# Sequence changes at a modeled nanobody–RecX interface

The target is the regulatory protein RecX from a Gammaproteobacteria bacterium, possibly a single domain of it.

Target sequence: MNVTVATEDGGADDGQAAFGAAVRLLALREHTRLELQRKLVARGWRNPTLNATLDRLEGEGLLSDYRFAGLLLAQRVRRGYGPLKVRAELAQRGVDAQVVERIFDESDVDWPVCLRDTAARRFGADEGAIDHRERVRRGRQLTQRGFPVSLVRAYLDALARA

Starting nanobody, numbered sequentially along the chain like the target: QVQLQESGGGLVQAGGSLRLSCAASGYPFGRLIMGWYRQAPGKEREFVAAITGSGYTGYADSVKGRFTISRDNAKNTVYLQMNSLKPEDTAVYYCAARDPDYFEAYYWGQGTQVTVSS

Modelled complex:
């Protein structure tokens, strides 16, 4: 299938226009360097203008994978996601593994507490023991949210002793 | 906590000009990325213009050369100067702010109506 595509943007290598396009995207939300690169390429921007634009954004503090990773972790914790989900999402968006490990090492997130808070919101107050079927259901949902099996099992075992 | 209040909307004839203002409070204004968006009846909200804390700007293609975004950090205010207005510019215009220290923190004003008569 052949598609003729007219470029909607003027001047693919114009550095000022590339920077303006990036400002438009960053006004909406934070991006990783890889995310922004992909969006600018999709809009017709190419090297050397592309890399010069991204480097300038980083030098101005408008683009930072380190800041992105810290902000994403905080936001996902507030929404009740576990560390496996956050790690997978950061990797998918092109954050370097060493940056991801640094962010997790620096974080003060108490993952067992995060899990318990999430469970309380989803399943209600935990009074008395739960049956086997409810145990399986809760385990599956918490694992889907990215909590490690060890933390989920510890939570479920604690419920059995209540 | 950022609070935004727009003003300056109204009715204007095609070819005319308006200046929208948006006063911001509750955060260091100079760090915010400020923007204007618009929504015509029955349509999705669309980007118009944005300005960074350091003064860099970006515009939608449909308004380049006609609209100018600016900021006055002493007054905690962002402006949208709209010249050569067309009937298709008719919309509710929303001021928006993004705090670069927050991933998806995005603050919206209540909007101001701009109506351009033919």

Both the structures and the binding outcomes described here were computed from modeled complexes of the two proteins; none was measured.

## The CDR3 loop

Trial 1 combined two CDR3 swaps, Y102D and Y106W, in the starting design, which served as the first template. With both, the overall complex was predicted to be more loosely bound. In the template, binder Y106 packed against target A27 and L28, while Y102 made only slight contact with E30 and L71. The model gave no reliable placement for either new side chain. D102 may have suffered from putting a negative charge near target E30, but the two swaps were not separated.

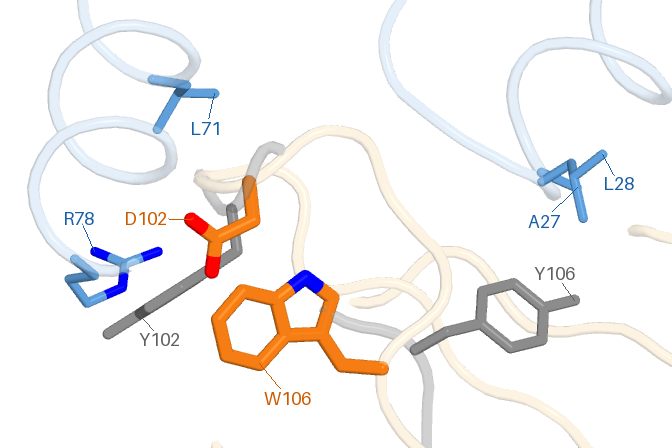
Y102D and Y106W laid onto the earlier design's pose, with the old side chains in gray, the new ones in orange and target residues A27, L28, L71 and R78 in blue. Throughout, dashed lines are the polar contacts of just the one model drawn; the text follows the consensus of the predictions, so the two can differ.

Trial 2 returned to the same template and changed three CDR3 residues: R98Y, F103Y and Y106K. With these in place, the binder was predicted to underperform the template. Binder R98 had formed a salt bridge with target E30 and a side-chain hydrogen bond to the backbone of L26, and F103 had packed on E30, F68, L71 and L72. None of the replacements was placed with confidence. Tyrosine cannot replace arginine's positive charge opposite E30, though the loss cannot be assigned to that swap alone.

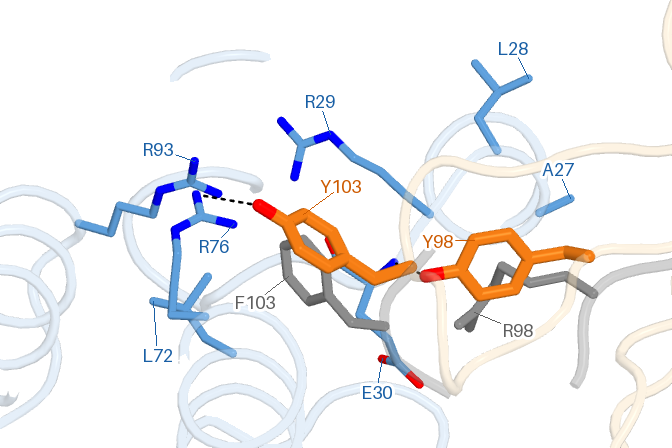
R98Y and F103Y beside target residues A27, L28, R29, E30, L72, R76 and R93.

Trial 3 made one swap, A105D, late in CDR3. It was predicted to impair binding to the target. A105 had no steady contact with the target, and D105 could not be placed reliably, so the contacts do not explain the result.

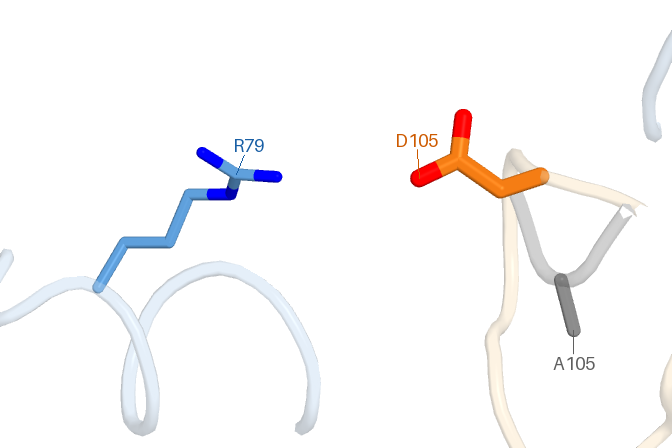
A105D laid onto the earlier design's pose, with target residue R79.

Trial 4 examined R98W alone, at the start of CDR3. Binding to the target was predicted to be diminished by it. R98 had paired with E30, hydrogen-bonded to the backbone of L26 and packed on R29 and E30. The model settled on no dependable position for W98. Tryptophan is large but uncharged, so the likely cost was the salt bridge with E30.

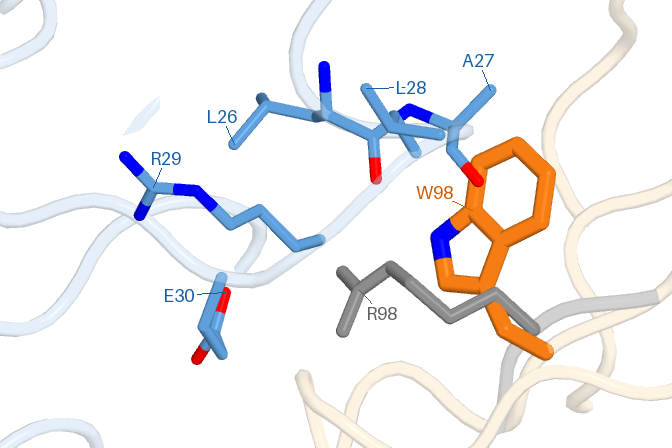
R98W laid onto the earlier design's pose, near target residues L26, A27, L28, R29 and E30.

## CDR2 beside the target's helices

Trial 5 joined two CDR2 swaps, S54T and T57E, to Y102N in CDR3. Carrying all three, the binder was predicted to bind worse than the template. The original residues made only light contacts: S54 with target E60, T57 with G20 and V23, and Y102 with E30 and L71. No new side chain had a trustworthy position. A charged glutamate would probably sit poorly beside V23, but the trial does not show which swap did the harm.

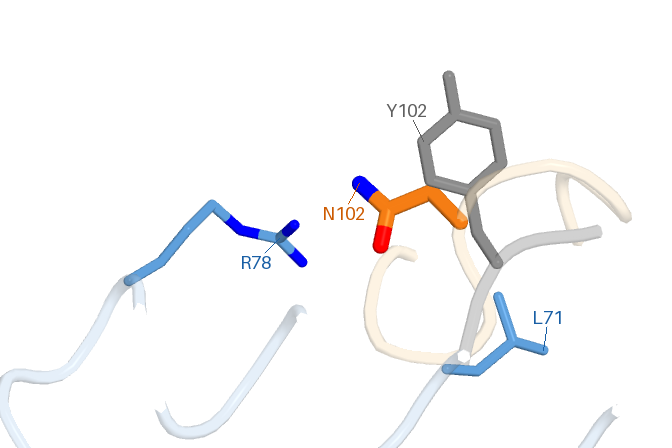
Y102N laid onto the earlier design's pose, near target residues L71 and R78.

Trial 6 paired Y56H with Y59W, both in CDR2. The double variant was predicted to bind more strongly, and both swaps were carried into the template. Y56 had packed on target F19, R56 and E60 and hydrogen-bonded to R56 and E60. H56 kept both hydrogen bonds and the packing on F19, but lost the packing on the other two. Y59 had lightly touched R24, whereas W59 had no steady contact. Histidine, a smaller aromatic that can still hydrogen-bond, evidently suited this site, yet the contacts do not account for the gain.

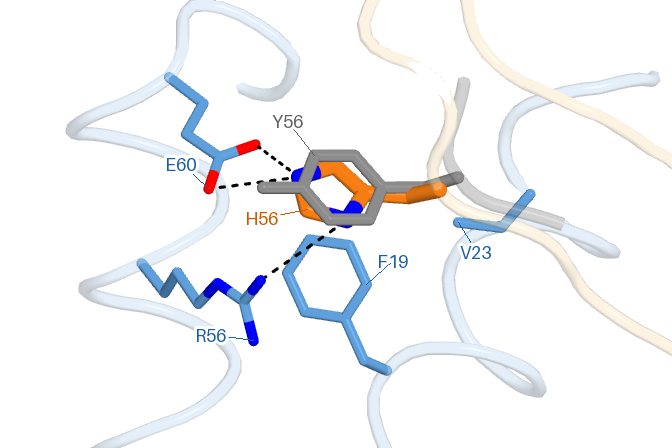
Y56H beside target residues F19, V23, R56 and E60.

## CDR3 against residues 26 to 30

Trial 7 replaced a CDR3 tyrosine with proline, Y106P. With this swap, the overall complex was predicted to be more tightly bound, and P106 joined the template. Y106 had hydrogen-bonded to the backbone of target A27 and packed on A27 and L28; P106 kept only the packing on L28. Elsewhere, binder R98 gained packing on E30. Proline's rigidity may have helped hold the loop in a suitable shape, which would offset the lost contacts.

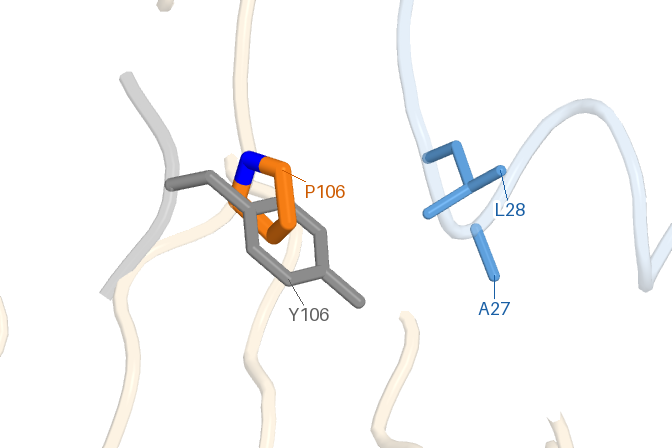
Y106P beside target residues A27 and L28.

Trial 8 tested R98T with P100D, both in CDR3. With the pair in place, the binder was predicted to fall far below the template. R98 now packed on target A27, L28, R29 and E30, besides its salt bridge with E30 and hydrogen bond to the backbone of L26. P100 lightly touched E30, R67 and L71. Neither replacement was confidently positioned. Together the swaps removed a positive charge and added a negative one near E30, a plausible source of repulsion, although their separate effects are unknown.

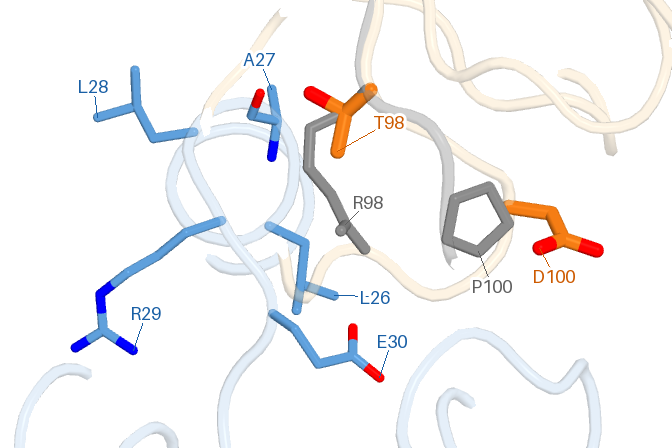
R98T and P100D laid onto the earlier design's pose, near target residues L26, A27, L28, R29 and E30.

Trial 9 combined I33E in CDR1 with R98S in CDR3. The pair was predicted to impair binding severely. I33 had packed on target L26 and A27, next to the region held by R98. The modeled positions of E33 and S98 were both unreliable. A charged residue is a poor match for the greasy surface of L26 and A27, and serine cannot form arginine's salt bridge; either change, or both, could have contributed.

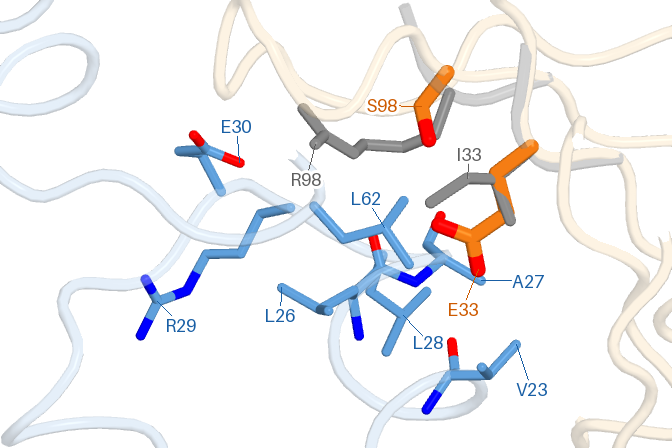
I33E and R98S laid onto the earlier design's pose, near target residues V23, L26, A27, L28, R29, E30 and L62.

Trial 10 examined F103G, a single swap in CDR3. Binding to the target was predicted to be diminished by it. F103 had packed on F68, L71 and L72 of the target, while G103 only grazed E30 and L71. R98 also lost its packing on A27 and E30. Glycine has no side chain to fill the hydrophobic patch, which probably explains the loss.

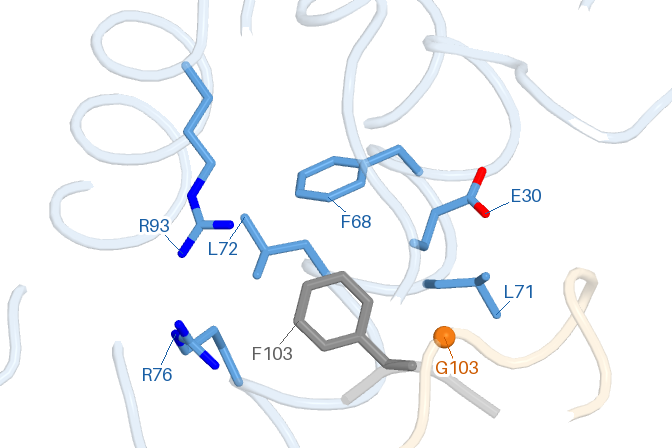
F103G beside target residues E30, F68, L71, L72, R76 and R93.

## Where CDR1, CDR2 and CDR3 meet the target

Trial 11 put I33K in CDR1 together with T57G in CDR2. Carrying both, the binder was predicted to bind far worse than the template. I33 had packed on target L26 and A27; T57 had merely brushed G20. Neither new residue had a settled position. Lysine's charge would be costly to bury against L26 and A27, a likely but unisolated cause.

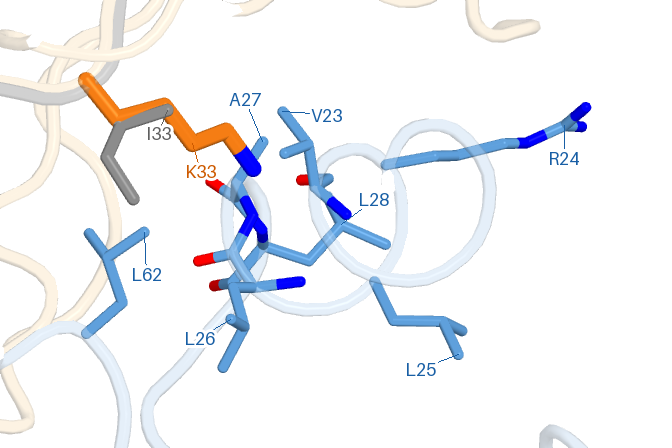
I33K laid onto the earlier design's pose, near target residues V23, R24, L25, L26, A27, L28 and L62.

Trial 12 joined A50G in CDR2 to F103Y in CDR3. The variant was predicted to bind much less strongly. A50 had made slight contact with target V23 and A27, and F103 had packed on F68, L71 and L72. The model was unsure of both replacements. Tyrosine resembles phenylalanine in size but adds a polar hydroxyl, which may be unwelcome in that hydrophobic patch; the part played by A50G remains open.

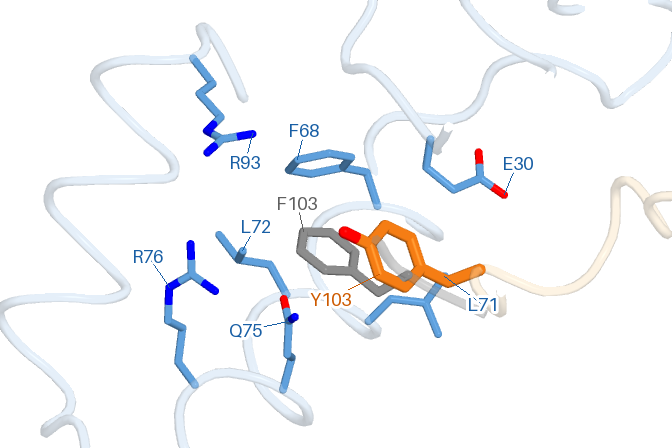
F103Y beside target residues E30, F68, L71, L72, Q75, R76 and R93.

Trial 13 kept the F103Y swap but paired it with T52S in CDR2. With these two, the overall complex was predicted to be far more loosely bound. T52 had packed on target V23, and F103 had covered F68, L71 and L72. Both new side chains lacked a confident placement. Serine lacks threonine's methyl group and so offers less to V23, but the size of the drop cannot be divided between the swaps.

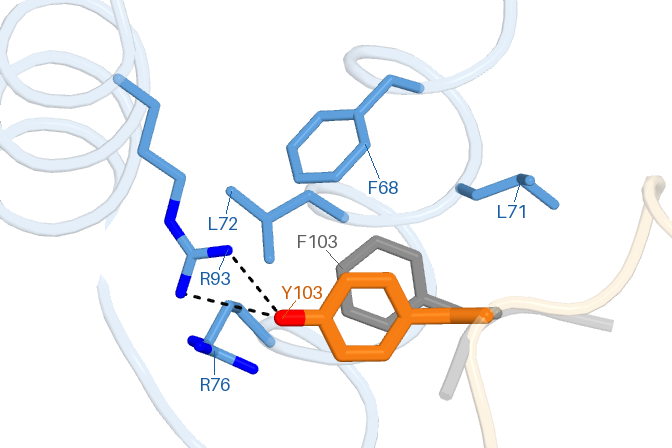
F103Y, from the variant that also carried T52S, beside target residues F68, L71, L72, R76 and R93.

Trial 14 used T52K, again with F103Y. With both in place, the binder was predicted to underperform the template by a wide margin. The contacts at stake were again T52 on V23 and F103 on F68, L71 and L72, and neither replacement was located reliably. Lysine is long and charged, a doubtful partner for V23, though F103Y may have shared in the damage.

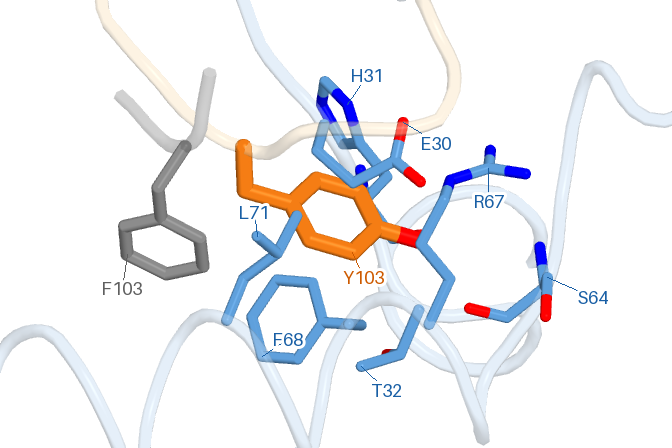
F103Y, from the variant that also carried T52K, laid onto the earlier design's pose near target residues E30, H31, T32, S64, R67, F68 and L71.

## The CDR2 edge and the CDR3 turn

Trial 15 changed only S54R, in CDR2. It was predicted to have almost no effect on binding to the target, and the template kept S54. The serine had touched target E60 only lightly, whereas R54 packed on it. Opposite charges should favor that approach, but no salt bridge appeared in the model, which may be why the added contact brought no clear gain.

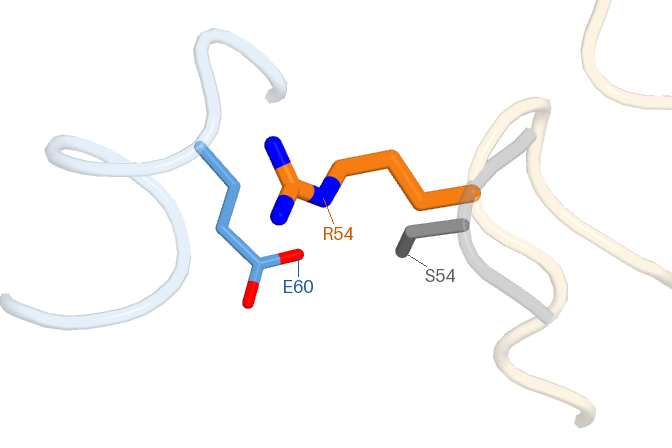
S54R beside target residue E60.

Trial 16 examined T52D in CDR2 with E104L in CDR3. Binding to the target was predicted to be strongly diminished by the pair. T52 had packed on V23, and E104 had lightly touched L28 and R29. No dependable pose emerged for either new residue. Aspartate would set a charge against hydrophobic V23, while leucine would give up a negative charge near R29; the trial cannot rank the two.

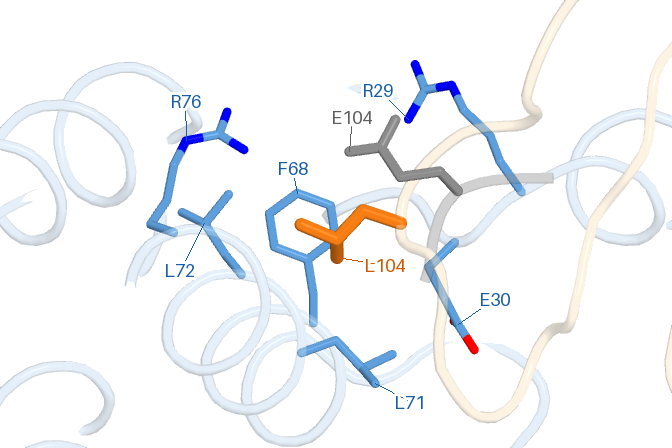
E104L beside target residues R29, E30, F68, L71, L72 and R76.

Trial 17 introduced two glycines, S54G in CDR2 and D101G in CDR3. Carrying them, the binder was predicted to bind about as well as the template, which stayed unchanged. G54 lost the slight contact with target E60, G101 kept the light touches on R67 and L71, and R98 lost its packing on A27. The original side chains at 54 and 101 had made only weak contacts, so little was probably given up.

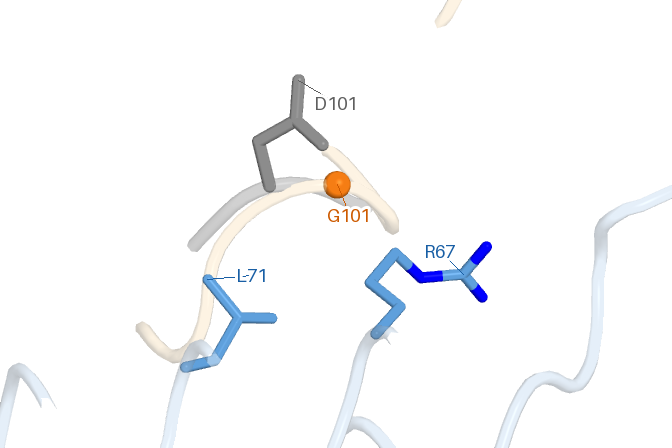
D101G beside target residues R67 and L71.

Trial 18 changed three neighbors in CDR3: D99I, P100I and D101G. The triple variant was predicted to bind more strongly, and all three swaps entered the template. Residue 99 had no steady contact before or after. P100 had only skimmed target E30, R67 and L71, whereas I100 packed on L62. G101 formed a backbone hydrogen bond to E30. Removing two negative charges near E30 may have eased repulsion, but the three contributions were not separated.

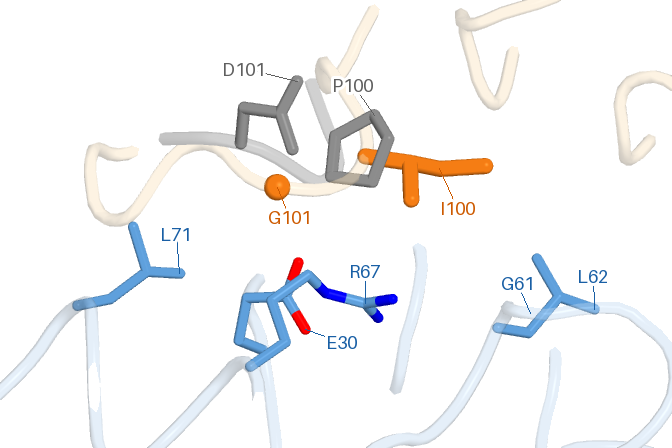
P100I and D101G beside target residues E30, G61, L62, R67 and L71.

## The final design

The best design overall carried Y56H, Y59W, D99I, P100I, D101G and Y106P, and was predicted to bind far better than the starting nanobody. Its modeled interface has moderate confidence.

Final nanobody sequence: QVQLQESGGGLVQAGGSLRLSCAASGYPFGRLIMGWYRQAPGKEREFVAAITGSGHTGWADSVKGRFTISRDNAKNTVYLQMNSLKPEDTAVYYCAARIIGYFEAPYWGQGTQVTVSS

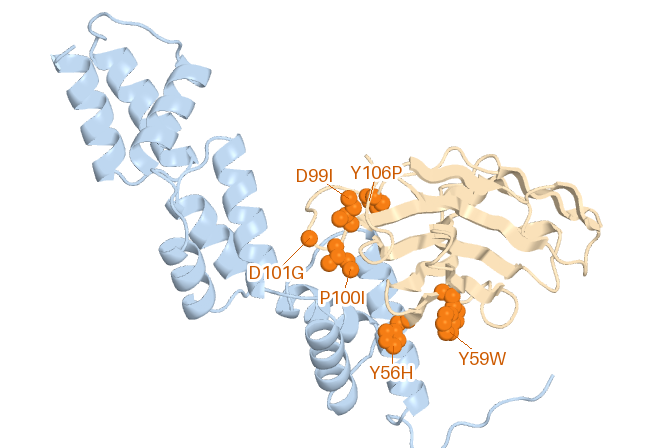
The whole final complex, with the target in pale blue, the binder in pale orange and the side chains that differ from the start as orange spheres.

## What this target wants from a binder

The predictions favor an arginine at binder position 98, where it can pair with target E30 and hydrogen-bond to the backbone of L26. Tryptophan alone weakened predicted binding there, and tyrosine, threonine and serine appeared only in losing combinations.

They also favor a large hydrophobic side chain at position 103, facing F68, L71 and L72. Glycine alone was worse. Tyrosine lost every time, but always with other swaps, so the case against its hydroxyl is suggestive only.

At position 33, isoleucine suits L26 and A27, and charged replacements are best avoided, although both were tested alongside another swap. Threonine at 52 packs on V23; serine, lysine and aspartate all accompanied large predicted losses, again never alone.

Histidine at 56 keeps hydrogen bonds to R56 and E60, and arrived with W59 in a favorable pair. Proline at 106 was favored on its own, despite making fewer contacts than tyrosine. Position 54 tolerated arginine, and glycine did no net harm there when paired with D101G.

Near E30, the predictions favor few negative charges on the binder: the isoleucines at 99 and 100 with glycine at 101 helped as a set. Position 105 shows the limit of reading contacts alone, since aspartate there weakened predicted binding although the original alanine had no steady contact with the target.